Changing a nanobody against a DUF7352 domain-containing protein

The target is a DUF7352 domain-containing protein.

Target sequence: MARILKHKIPAASEFTLPLHEGSKLLKLDVVNEKAYIWALEDESKPQRGVKFRMVMTGEEINLEPYMMYIGTFILFNGSFVGHLFVDTSVPMPIYEGI

Starting nanobody, numbered sequentially along the chain: QVQLVESGGGSAQPGGSLRLSCAVSGSTLPIVFGGWFRQAPGKQRELVARILGITDSTNYADSVKGRFTISRDNGWNTVYLQSNSLKPEDSAVYYCNVLEGDFDEGIGYDYWGQGTQVTVSS

This is the structural model for those sequences.
């Protein structure tokens, strides 16, 4: 049995979210000036730490090929623009699972 | 209420150096970033350098890389721009910019200084 769960994006360039194995990232969006990511998760599966990287527009970055772009979020009328990437390498690649 | 006061502008000869300072006062939230923009007559304001509050990661315009260095003190009371190897095309009004915010509360405020003139003779 799977549900769509909401996770708040912290104020960090790198962070880890506990996602259930086989989860699918669905959407990155802003609600009331807070950034969230929604994921389809089967709560019967074990949780894994999934690593993320957030960079601002114009920041020089050295991203590994396994860092997959998820989306861009805009806060405070454009004063903060963050671009979110997820680590798709081992041990927890992201793929569809229901 | 955050207030930003720039200093250290003025005249320089080509190849010279200036150190710009931005005094930051009145902040009641964490500093998300500090930075410097510049605007020459007839041009749009452009980013020169930015330093993030979370990681001290820096971002520079291509035209200033290797010549300019942004930094800050530990308390975020001052943001500096060390401007070396100055060129006539660096002549502009330089503006300090700070974003204070609290991501958990969805709060952010963007502030700008009055500007300081940098003039590099040709």
């Amino acid at each position: 049995m799977a549900r769509i769960l909401k996770h708040k994006i912290p104020a960090a360039s790198e962070f880890t979210l506990p996602l259930h194995e086989g989860s699918k990232l669905l959407k990155l969006d802003v609600v009331n000036e807070k950034a969230y990511i929604w994921a389809l998760e089967d709560e019967s599966k074990p949780q894994r730490g999934v690593k993320f990287r957030m960079v601002m527009t114009g920041e020089e970055i050295n991203l590994e090929p396994y860092m997959m772009y998820i989306g861009t979020f805009i806060l405070f009328n454009g004063s903060f623009v963050g671009h979110l990437f997820v680590d798709t390498s081992v041990p927890m690649p992201i793929y569809e699972g229901i | 209420q955050v207030q930003l006061v720039e200093s250290g502008g003025g005249s320089a000869q080509p190849g010279g150096s200036l150190r710009l300072s931005c005094a930051v006062s009145g902040s009641t939230l964490p500093i998300v970033f500090g930075g410097w923009f510049r605007q020459a007559p007839g041009k749009q304001r452009e980013l020169v350098a930015r330093i993030l509050g979370i990681t001290d990661s820096t971002n520079y315009a291509d035209s200033v890389k290797g010549r300019f260095t942004i930094s800050r003190d530990n308390g975020w009371n001052t943001v500096y721009l060390q401007s070396n190897s100055l060129k006539p095309e660096d002549s502009a009004v330089y503006y300090c910019n700070v974003l204070e915010g609290d991501f958990d509360e969805g709060i952010g405020y963007d502030y700008w200084g009055q500007g300081t003139q940098v003039t590099v003779s040709s």

All structures and all gains or losses in binding are computed predictions, and none has been checked by experiment.

1. Q: What happens when the binder's aspartate 104 goes to serine and isoleucine 107 to leucine?

A: The pair is strongly disfavored by the calculation, so the starting design remains the baseline. Both CDR3 residues lie at the edge of the interface, Asp104 near target Lys8 and Lys34, and Ile107 near target Phe76. Removing a negative charge beside lysines may cost some attraction, but the variant cannot be placed reliably on the target, and neither change is tested alone.

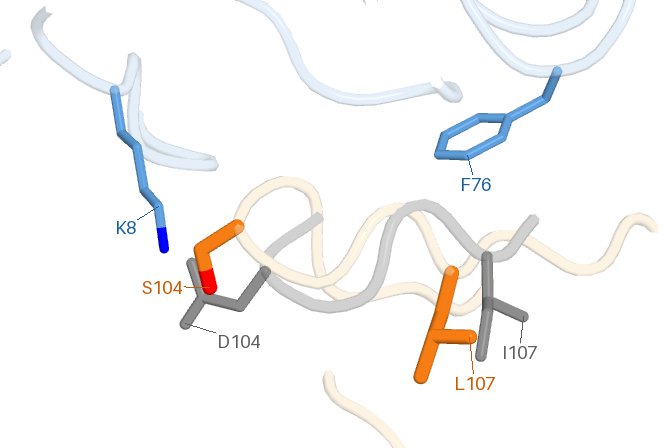
Aspartate 104 to serine and isoleucine 107 to leucine, with old side chains gray, new ones orange, and target Lys8 and Phe76 blue. Only one of the repeated predictions is pictured each time, with dashes for its possible hydrogen bonds; a bond that most other predictions lack is treated as absent in the text.

2. Q: How does the binder fare with serine 57 to aspartate and glycine 106 to isoleucine?

A: The calculation strongly disfavors this trial and gives no dependable structure. In the baseline, Ser57 in CDR2 rests against target Glu59, while Gly106 in CDR3 grazes target Asn32, Glu33, Lys34 and Phe76. Aspartate could repel the glutamate, and isoleucine could crowd the loop.

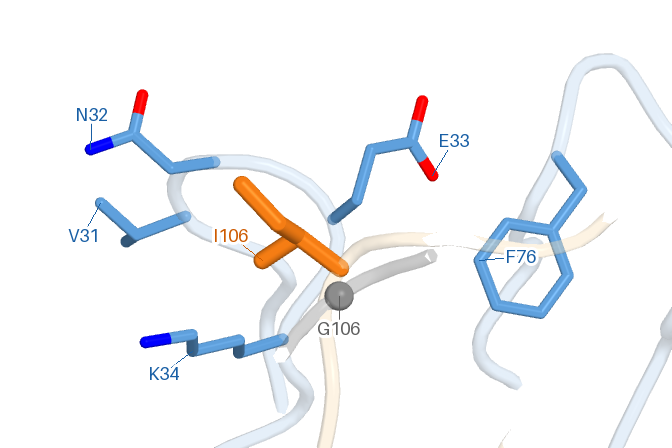
Glycine 106 to isoleucine, laid onto the baseline pose beside target Asn32, Glu33, Lys34 and Phe76.

3. Q: What comes of phenylalanine 103 to tryptophan with glycine 108 to proline, both in CDR3?

A: Together they are strongly disfavored. Binder Phe103 sits among the hydrophobic target residues Ala11, Leu75, Phe76 and Phe80, and binder Gly108 just reaches Phe76. Tryptophan enlarges the ring and proline restricts the backbone, but with the variant's position uncertain, the contacts cannot separate their effects.

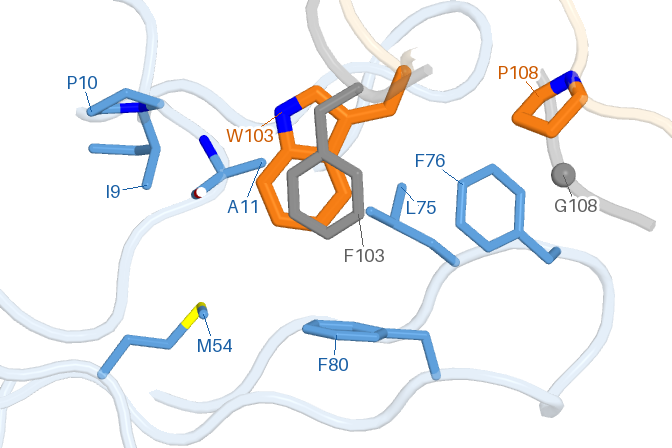
Phenylalanine 103 to tryptophan and glycine 108 to proline, with target Ala11, Leu75, Phe76 and Phe80.

4. Q: What about phenylalanine 33 to tyrosine in CDR1 and arginine 50 to glycine in CDR2?

A: This combination is strongly disfavored, and no reliable complex emerges. Both original side chains lie against target Met56. Tyrosine keeps the ring, whereas glycine removes a whole side chain, so losing Arg50 is a plausible cause, though this trial does not isolate it.

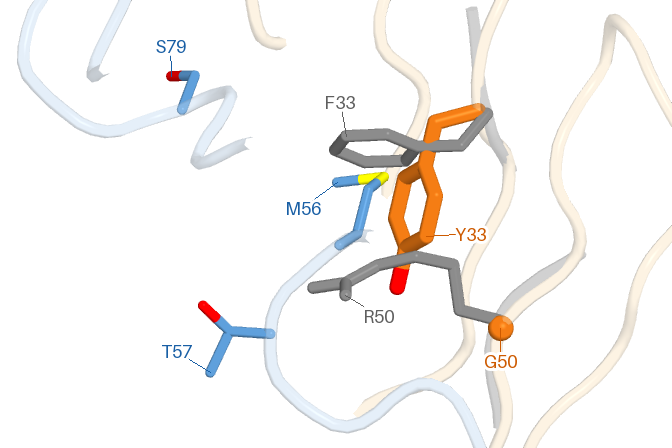
Phenylalanine 33 to tyrosine and arginine 50 to glycine, laid onto the baseline pose near target Met56, Thr57 and Ser79.

5. Q: What is the effect of asparagine 59 to phenylalanine with glutamate 105 to aspartate?

A: The calculation strongly disfavors them. Asn59 in CDR2 meets target Gly58 and Glu59, and Glu105 in CDR3 brushes target Lys34. A large nonpolar ring may suit that acidic loop poorly, and a shorter acid may fall short of the lysine. The new arrangement is too uncertain to check either idea.

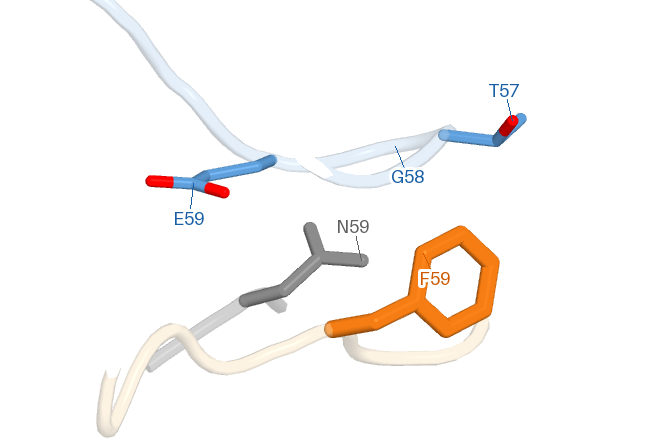
Asparagine 59 to phenylalanine, beside target Thr57, Gly58 and Glu59.

6. Q: What does glycine 108 to valine do on its own?

A: It is strongly disfavored, and the binder is no longer placed with confidence. Gly108 has only a glancing contact with target Phe76, which hardly explains so large an effect. CDR3 may need the small size or backbone freedom of glycine here, which would also fit the trial containing proline.

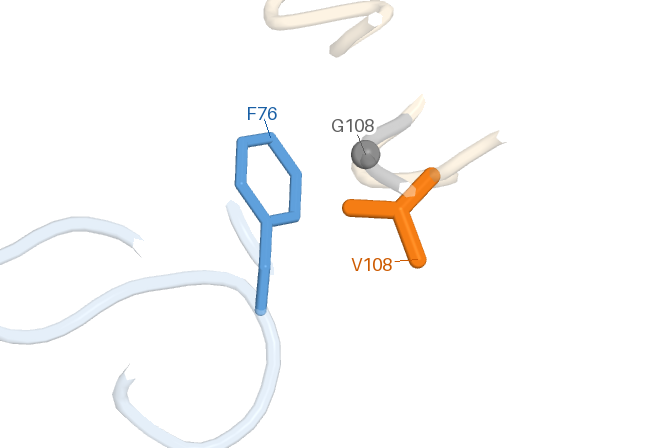
Glycine 108 to valine, beside target Phe76.

7. Q: How do serine 57 to leucine and phenylalanine 103 to tyrosine compare with the baseline?

A: The calculation is about neutral, and the baseline stays. In CDR2, position 57 leaves target Glu59 and only skims target Ser13. In CDR3, Tyr103 gains a hydrogen bond to the backbone of target Ile9 and contact with Pro10, keeps Ala11, Leu75 and Phe80, and loses Phe76. Among other adjustments, binder Asp62 approaches the like-charged target Glu60. Gains and losses may cancel.

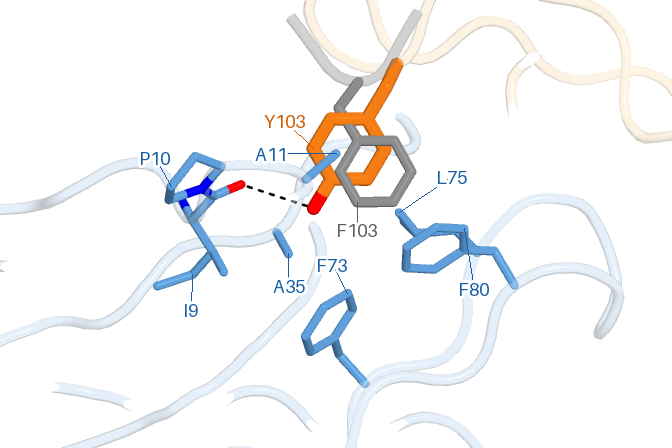
Phenylalanine 103 to tyrosine, among target Ile9, Pro10, Ala11, Leu75 and Phe80.

8. Q: What follows from threonine 55 to serine with glycine 108 to alanine?

A: The pair is disfavored by the calculation. Thr55 in CDR2 lies just within reach of target Ser13, as Gly108 in CDR3 does of target Phe76. One change removes a methyl group and the other adds one. Without a trustworthy model of the variant, the contacts offer no explanation.

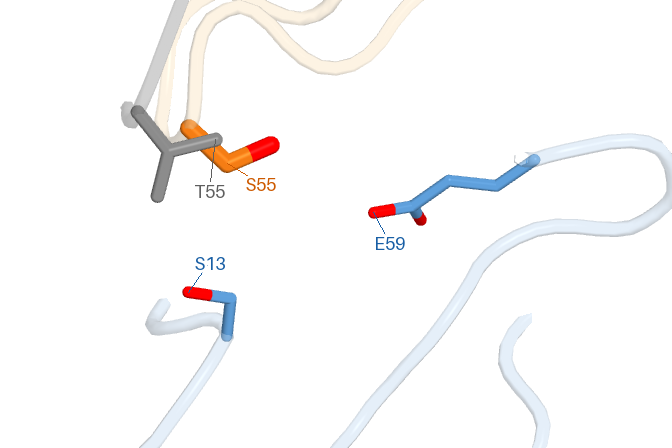
Threonine 55 to serine, near target Ser13 and Glu59.

9. Q: And glycine 108 to alanine alone?

A: This is strongly disfavored, again with no settled placement. Even a methyl group seems too much at this binder position near target Phe76, supporting the idea that the loop needs glycine. The milder loss in trial 8 suggests that serine at binder position 55 partly offsets the cost.

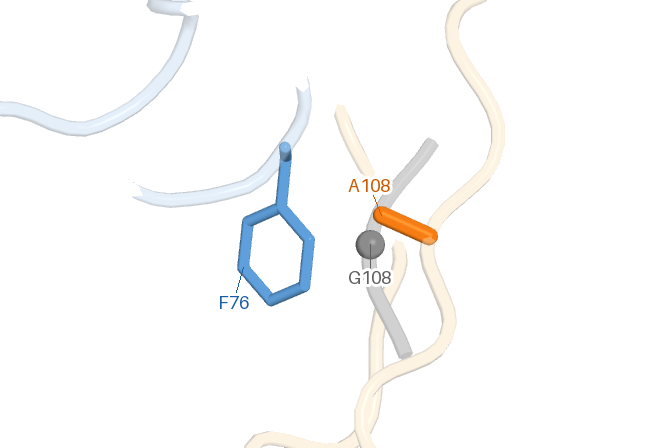
Glycine 108 to alanine, beside target Phe76.

10. Q: What happens when phenylalanine 33 to tyrosine is paired with phenylalanine 103 to tryptophan?

A: The calculation favors the pair, and both changes enter the baseline. Binder Trp103 keeps the old ring's partners, adds target Pro10 and Phe73, and hydrogen bonds to the backbone of target Ile9. Binder Tyr33 trades target Met56 for Phe80 and a hydrogen bond to the backbone of Ser79. The nanobody also shifts: its Leu47 takes over target Met56 from Arg50 and Leu52, its Arg50 reaches target Phe80 and the Val81 backbone, and its Val32 leaves Phe80. Both new rings combine a hydrophobic face with a hydrogen bond donor, which may explain the gain, though neither can be credited alone. The losses in trials 3 and 4 now seem more likely to stem from the accompanying changes.

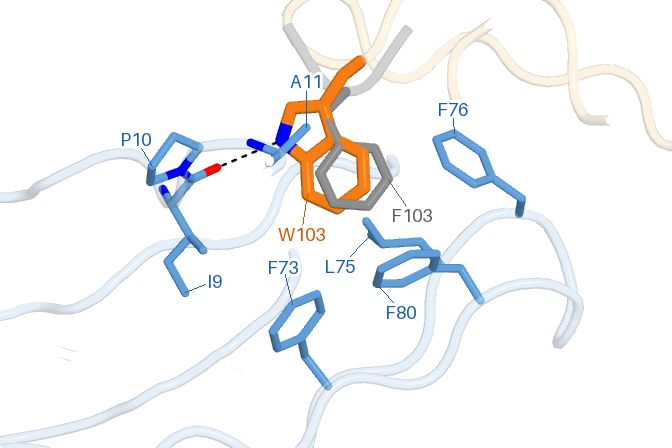
Phenylalanine 103 to tryptophan, among target Ile9, Pro10, Ala11, Phe73, Leu75, Phe76 and Phe80.

11. Q: How does this baseline respond to leucine 99 to glutamine and aspartate 104 to asparagine?

A: These CDR3 changes are strongly disfavored and leave the binding geometry unresolved. Leu99 lies against target Phe76, where a polar amide is probably a poor substitute. Asp104 again loses its charge near target Lys8 and Lys34, as in trial 1. Either change could be responsible.

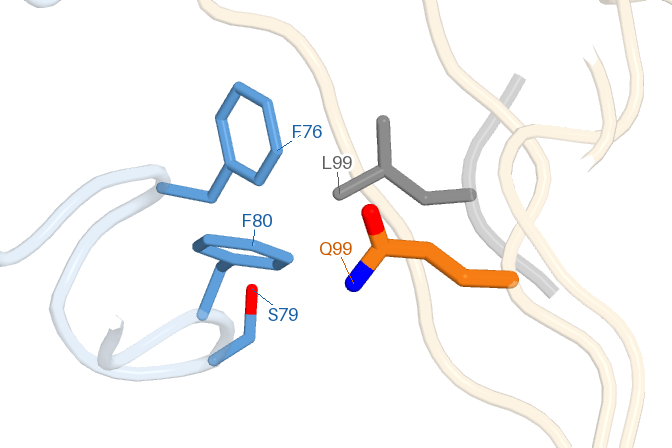
Leucine 99 to glutamine, near target Phe76, Ser79 and Phe80.

12. Q: What do isoleucine 54 to alanine and threonine 55 to aspartate do in CDR2?

A: They are strongly favored by the calculation and are carried forward. Binder Ile54 has no stable partner, while the smaller alanine lightly touches target Ala11. Position 55 stays against target Ala12, but its hydrogen bond moves from the backbone of Ala11 to that of Ser13. Binder Val32 regains target Phe80, and binder Tyr33 and Arg50 replace Leu47 on target Met56, with Arg50 leaving Phe80 and Val81. Aspartate is a good acceptor for backbone amides, and trimming an idle side chain may help the loop settle, but their shares are unknown.

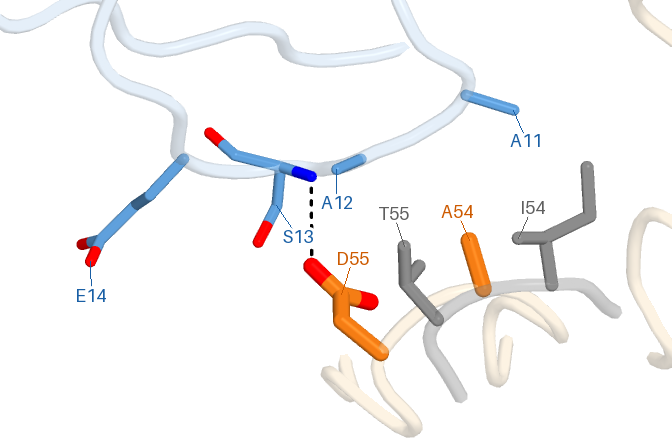
Threonine 55 to aspartate and isoleucine 54 to alanine, along target Ala11, Ala12, Ser13 and Glu14.

13. Q: What is the result of tyrosine 33 to tryptophan?

A: The calculation strongly disfavors it. The new CDR1 ring still contacts target Met56 and Phe80, but the hydrogen bond to the backbone of target Ser79 disappears. Extra aromatic surface apparently cannot replace a well-placed hydroxyl, and the larger ring may also fit less comfortably.

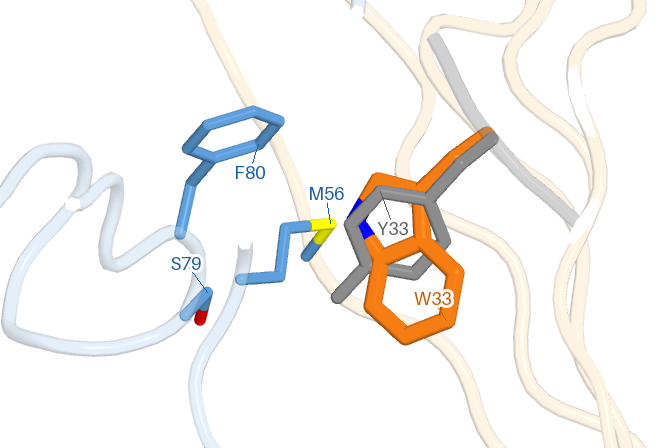
Tyrosine 33 to tryptophan, with target Met56, Ser79 and Phe80.

14. Q: How does leucine 99 to phenylalanine fare?

A: It is strongly disfavored. Leu99 in CDR3 now spans target Phe76 and Phe80, whereas phenylalanine keeps only Phe76. Binder Val32 loses target Phe80, binder Tyr33 loses target Met56, and binder Arg50 gives up a salt bridge to target Glu59. The binder's Leu47 and Arg50 resume their contacts from trial 10, suggesting that the rigid ring pushes the interface back toward that earlier arrangement.

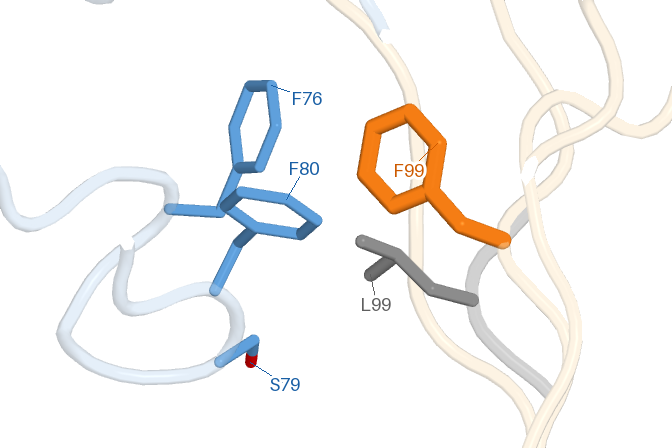
Leucine 99 to phenylalanine, with target Phe76, Ser79 and Phe80.

15. Q: What about valine 32 to isoleucine in CDR1?

A: This change is favored by the calculation and joins the baseline. Both residues lean on target Phe80, and no other contacts are gained or lost. Isoleucine keeps valine's branch next to the backbone while adding a carbon, so it probably fills the space beside the ring more completely.

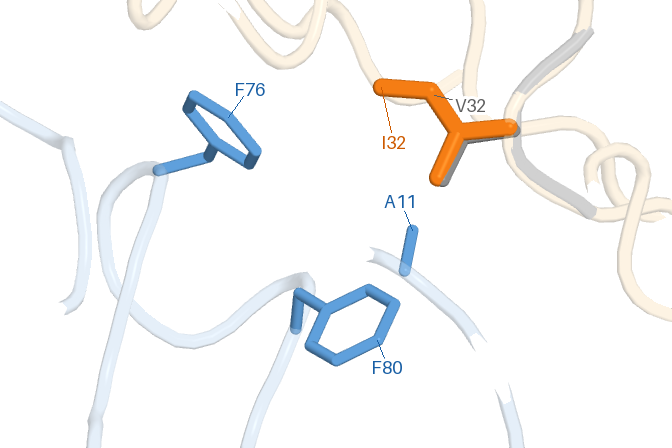
Valine 32 to isoleucine, with target Ala11, Phe76 and Phe80.

16. Q: What comes of tyrosine 33 to phenylalanine with serine 57 to methionine?

A: The calculation disfavors the combination. Binder Phe33 retains target Met56 and Phe80 but has no hydroxyl for the Ser79 backbone. Binder Ser57, which now hydrogen bonds to target Ser13, gives way to a methionine that merely rests against it. Each change removes a hydrogen bond, and either loss may matter.

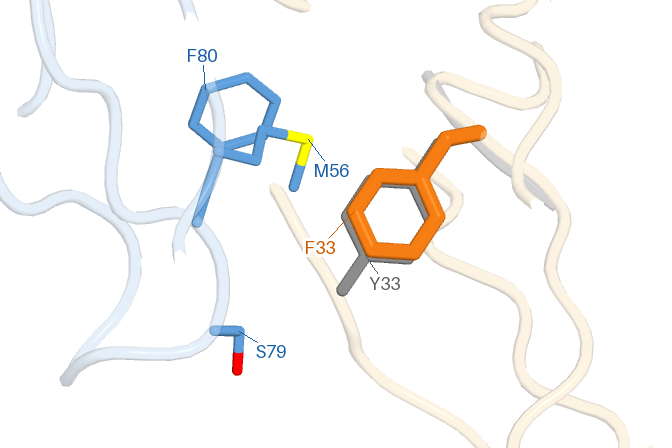
Tyrosine 33 to phenylalanine, with target Met56, Ser79 and Phe80.

17. Q: What is the effect of isoleucine 32 to leucine together with leucine 52 to alanine?

A: The trial is strongly disfavored. In CDR1, Leu32 loses target Phe80 and only brushes Phe76. In CDR2, Leu52 covers target Ala12 and Ser13, but alanine makes no lasting contact. Binder Tyr33 also loses its bond to target Ser79, and binder Asp55 its hold on target Ala12 and the Ser13 backbone. One or both of the original side chains may therefore brace neighboring hydrogen bonds.

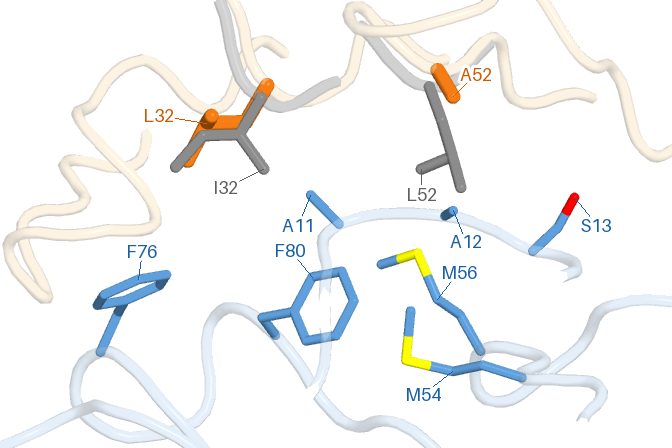
Leucine 52 to alanine and isoleucine 32 to leucine, with target Ala12, Ser13, Phe76 and Phe80.

18. Q: How do arginine 50 to glycine and leucine 52 to isoleucine compare with the baseline?

A: The calculation strongly disfavors this CDR2 pair. Glycine gives up both the contact with target Met56 and the salt bridge to target Glu59, while position 52 moves from target Ala12 and Ser13 to Ala11. Binder Ile32 and Leu47 also lose target Phe80 and Glu59, respectively. As in trial 4, removing arginine is a likely contributor, but it is not isolated.

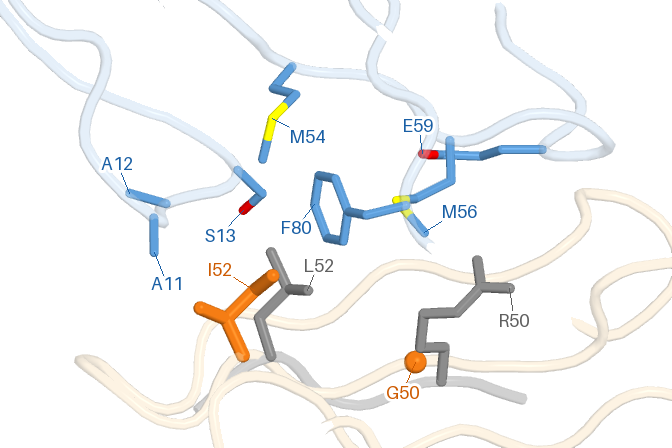
Leucine 52 to isoleucine and arginine 50 to glycine, with target Ala11, Ala12, Ser13, Met56 and Glu59.

19. Q: What does glycine 106 to histidine do in CDR3?

A: It is strongly disfavored by the calculation. Where glycine only skirts target Asn32, Glu33, Lys34 and Phe76, histidine presses against Glu33, Lys34 and Leu75 and hydrogen bonds to the Glu33 backbone. Binder Ile32 also gains target Phe76. These added contacts do not explain the loss. A side chain here may strain the loop, which would fit trial 2 as well.

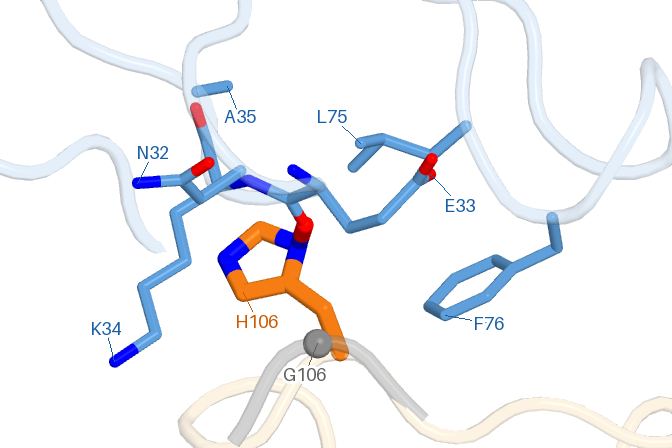
Glycine 106 to histidine, beside target Asn32, Glu33, Lys34, Leu75 and Phe76.

The best design overall is the baseline from trial 15, which the calculation strongly favors over the start and models with a confident interface. It carries valine 32 to isoleucine, phenylalanine 33 to tyrosine, isoleucine 54 to alanine, threonine 55 to aspartate and phenylalanine 103 to tryptophan.

Final sequence: QVQLVESGGGSAQPGGSLRLSCAVSGSTLPIIYGGWFRQAPGKQRELVARILGADDSTNYADSVKGRFTISRDNGWNTVYLQSNSLKPEDSAVYYCNVLEGDWDEGIGYDYWGQGTQVTVSS

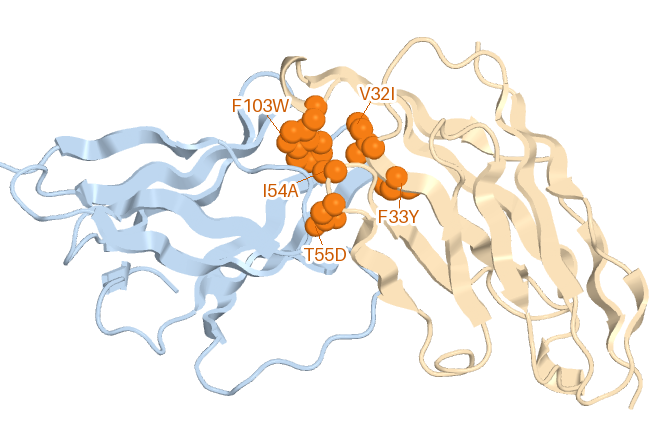
The whole final complex, with the target pale blue, the binder pale orange, and side chains that differ from the start as orange spheres.

Against this target, the predictions favor a binder that covers the hydrophobic patch around Leu75, Phe76 and Phe80 while hydrogen bonding to nearby backbone. On the binder, that means tryptophan at 103, reaching target Ile9, and tyrosine at 33, reaching target Ser79. Beside them, aliphatic side chains of a particular shape are preferred: isoleucine at 32 and leucine at 99.

In CDR2, the favored design meets target Ala12 and Ser13 with Leu52, Asp55 and Ser57, next to a small alanine at 54. Binder Arg50 spans target Met56 and Glu59, while binder Asn59 and Lys65 supply polar and positive partners for target Glu59 and Glu60. Support for these positions comes from paired changes or modelled contacts alone.

The predictions argue against larger residues at binder positions 106 and 108, where glycine is preferred, and against tryptophan at 33 or phenylalanine at 99. With less certainty, they also discourage cutting back binder Arg50 or Leu52, or neutralizing binder Asp104. Extra bulk is favored where it appears to fit the existing interface, and more contacts alone do not ensure stronger predicted binding.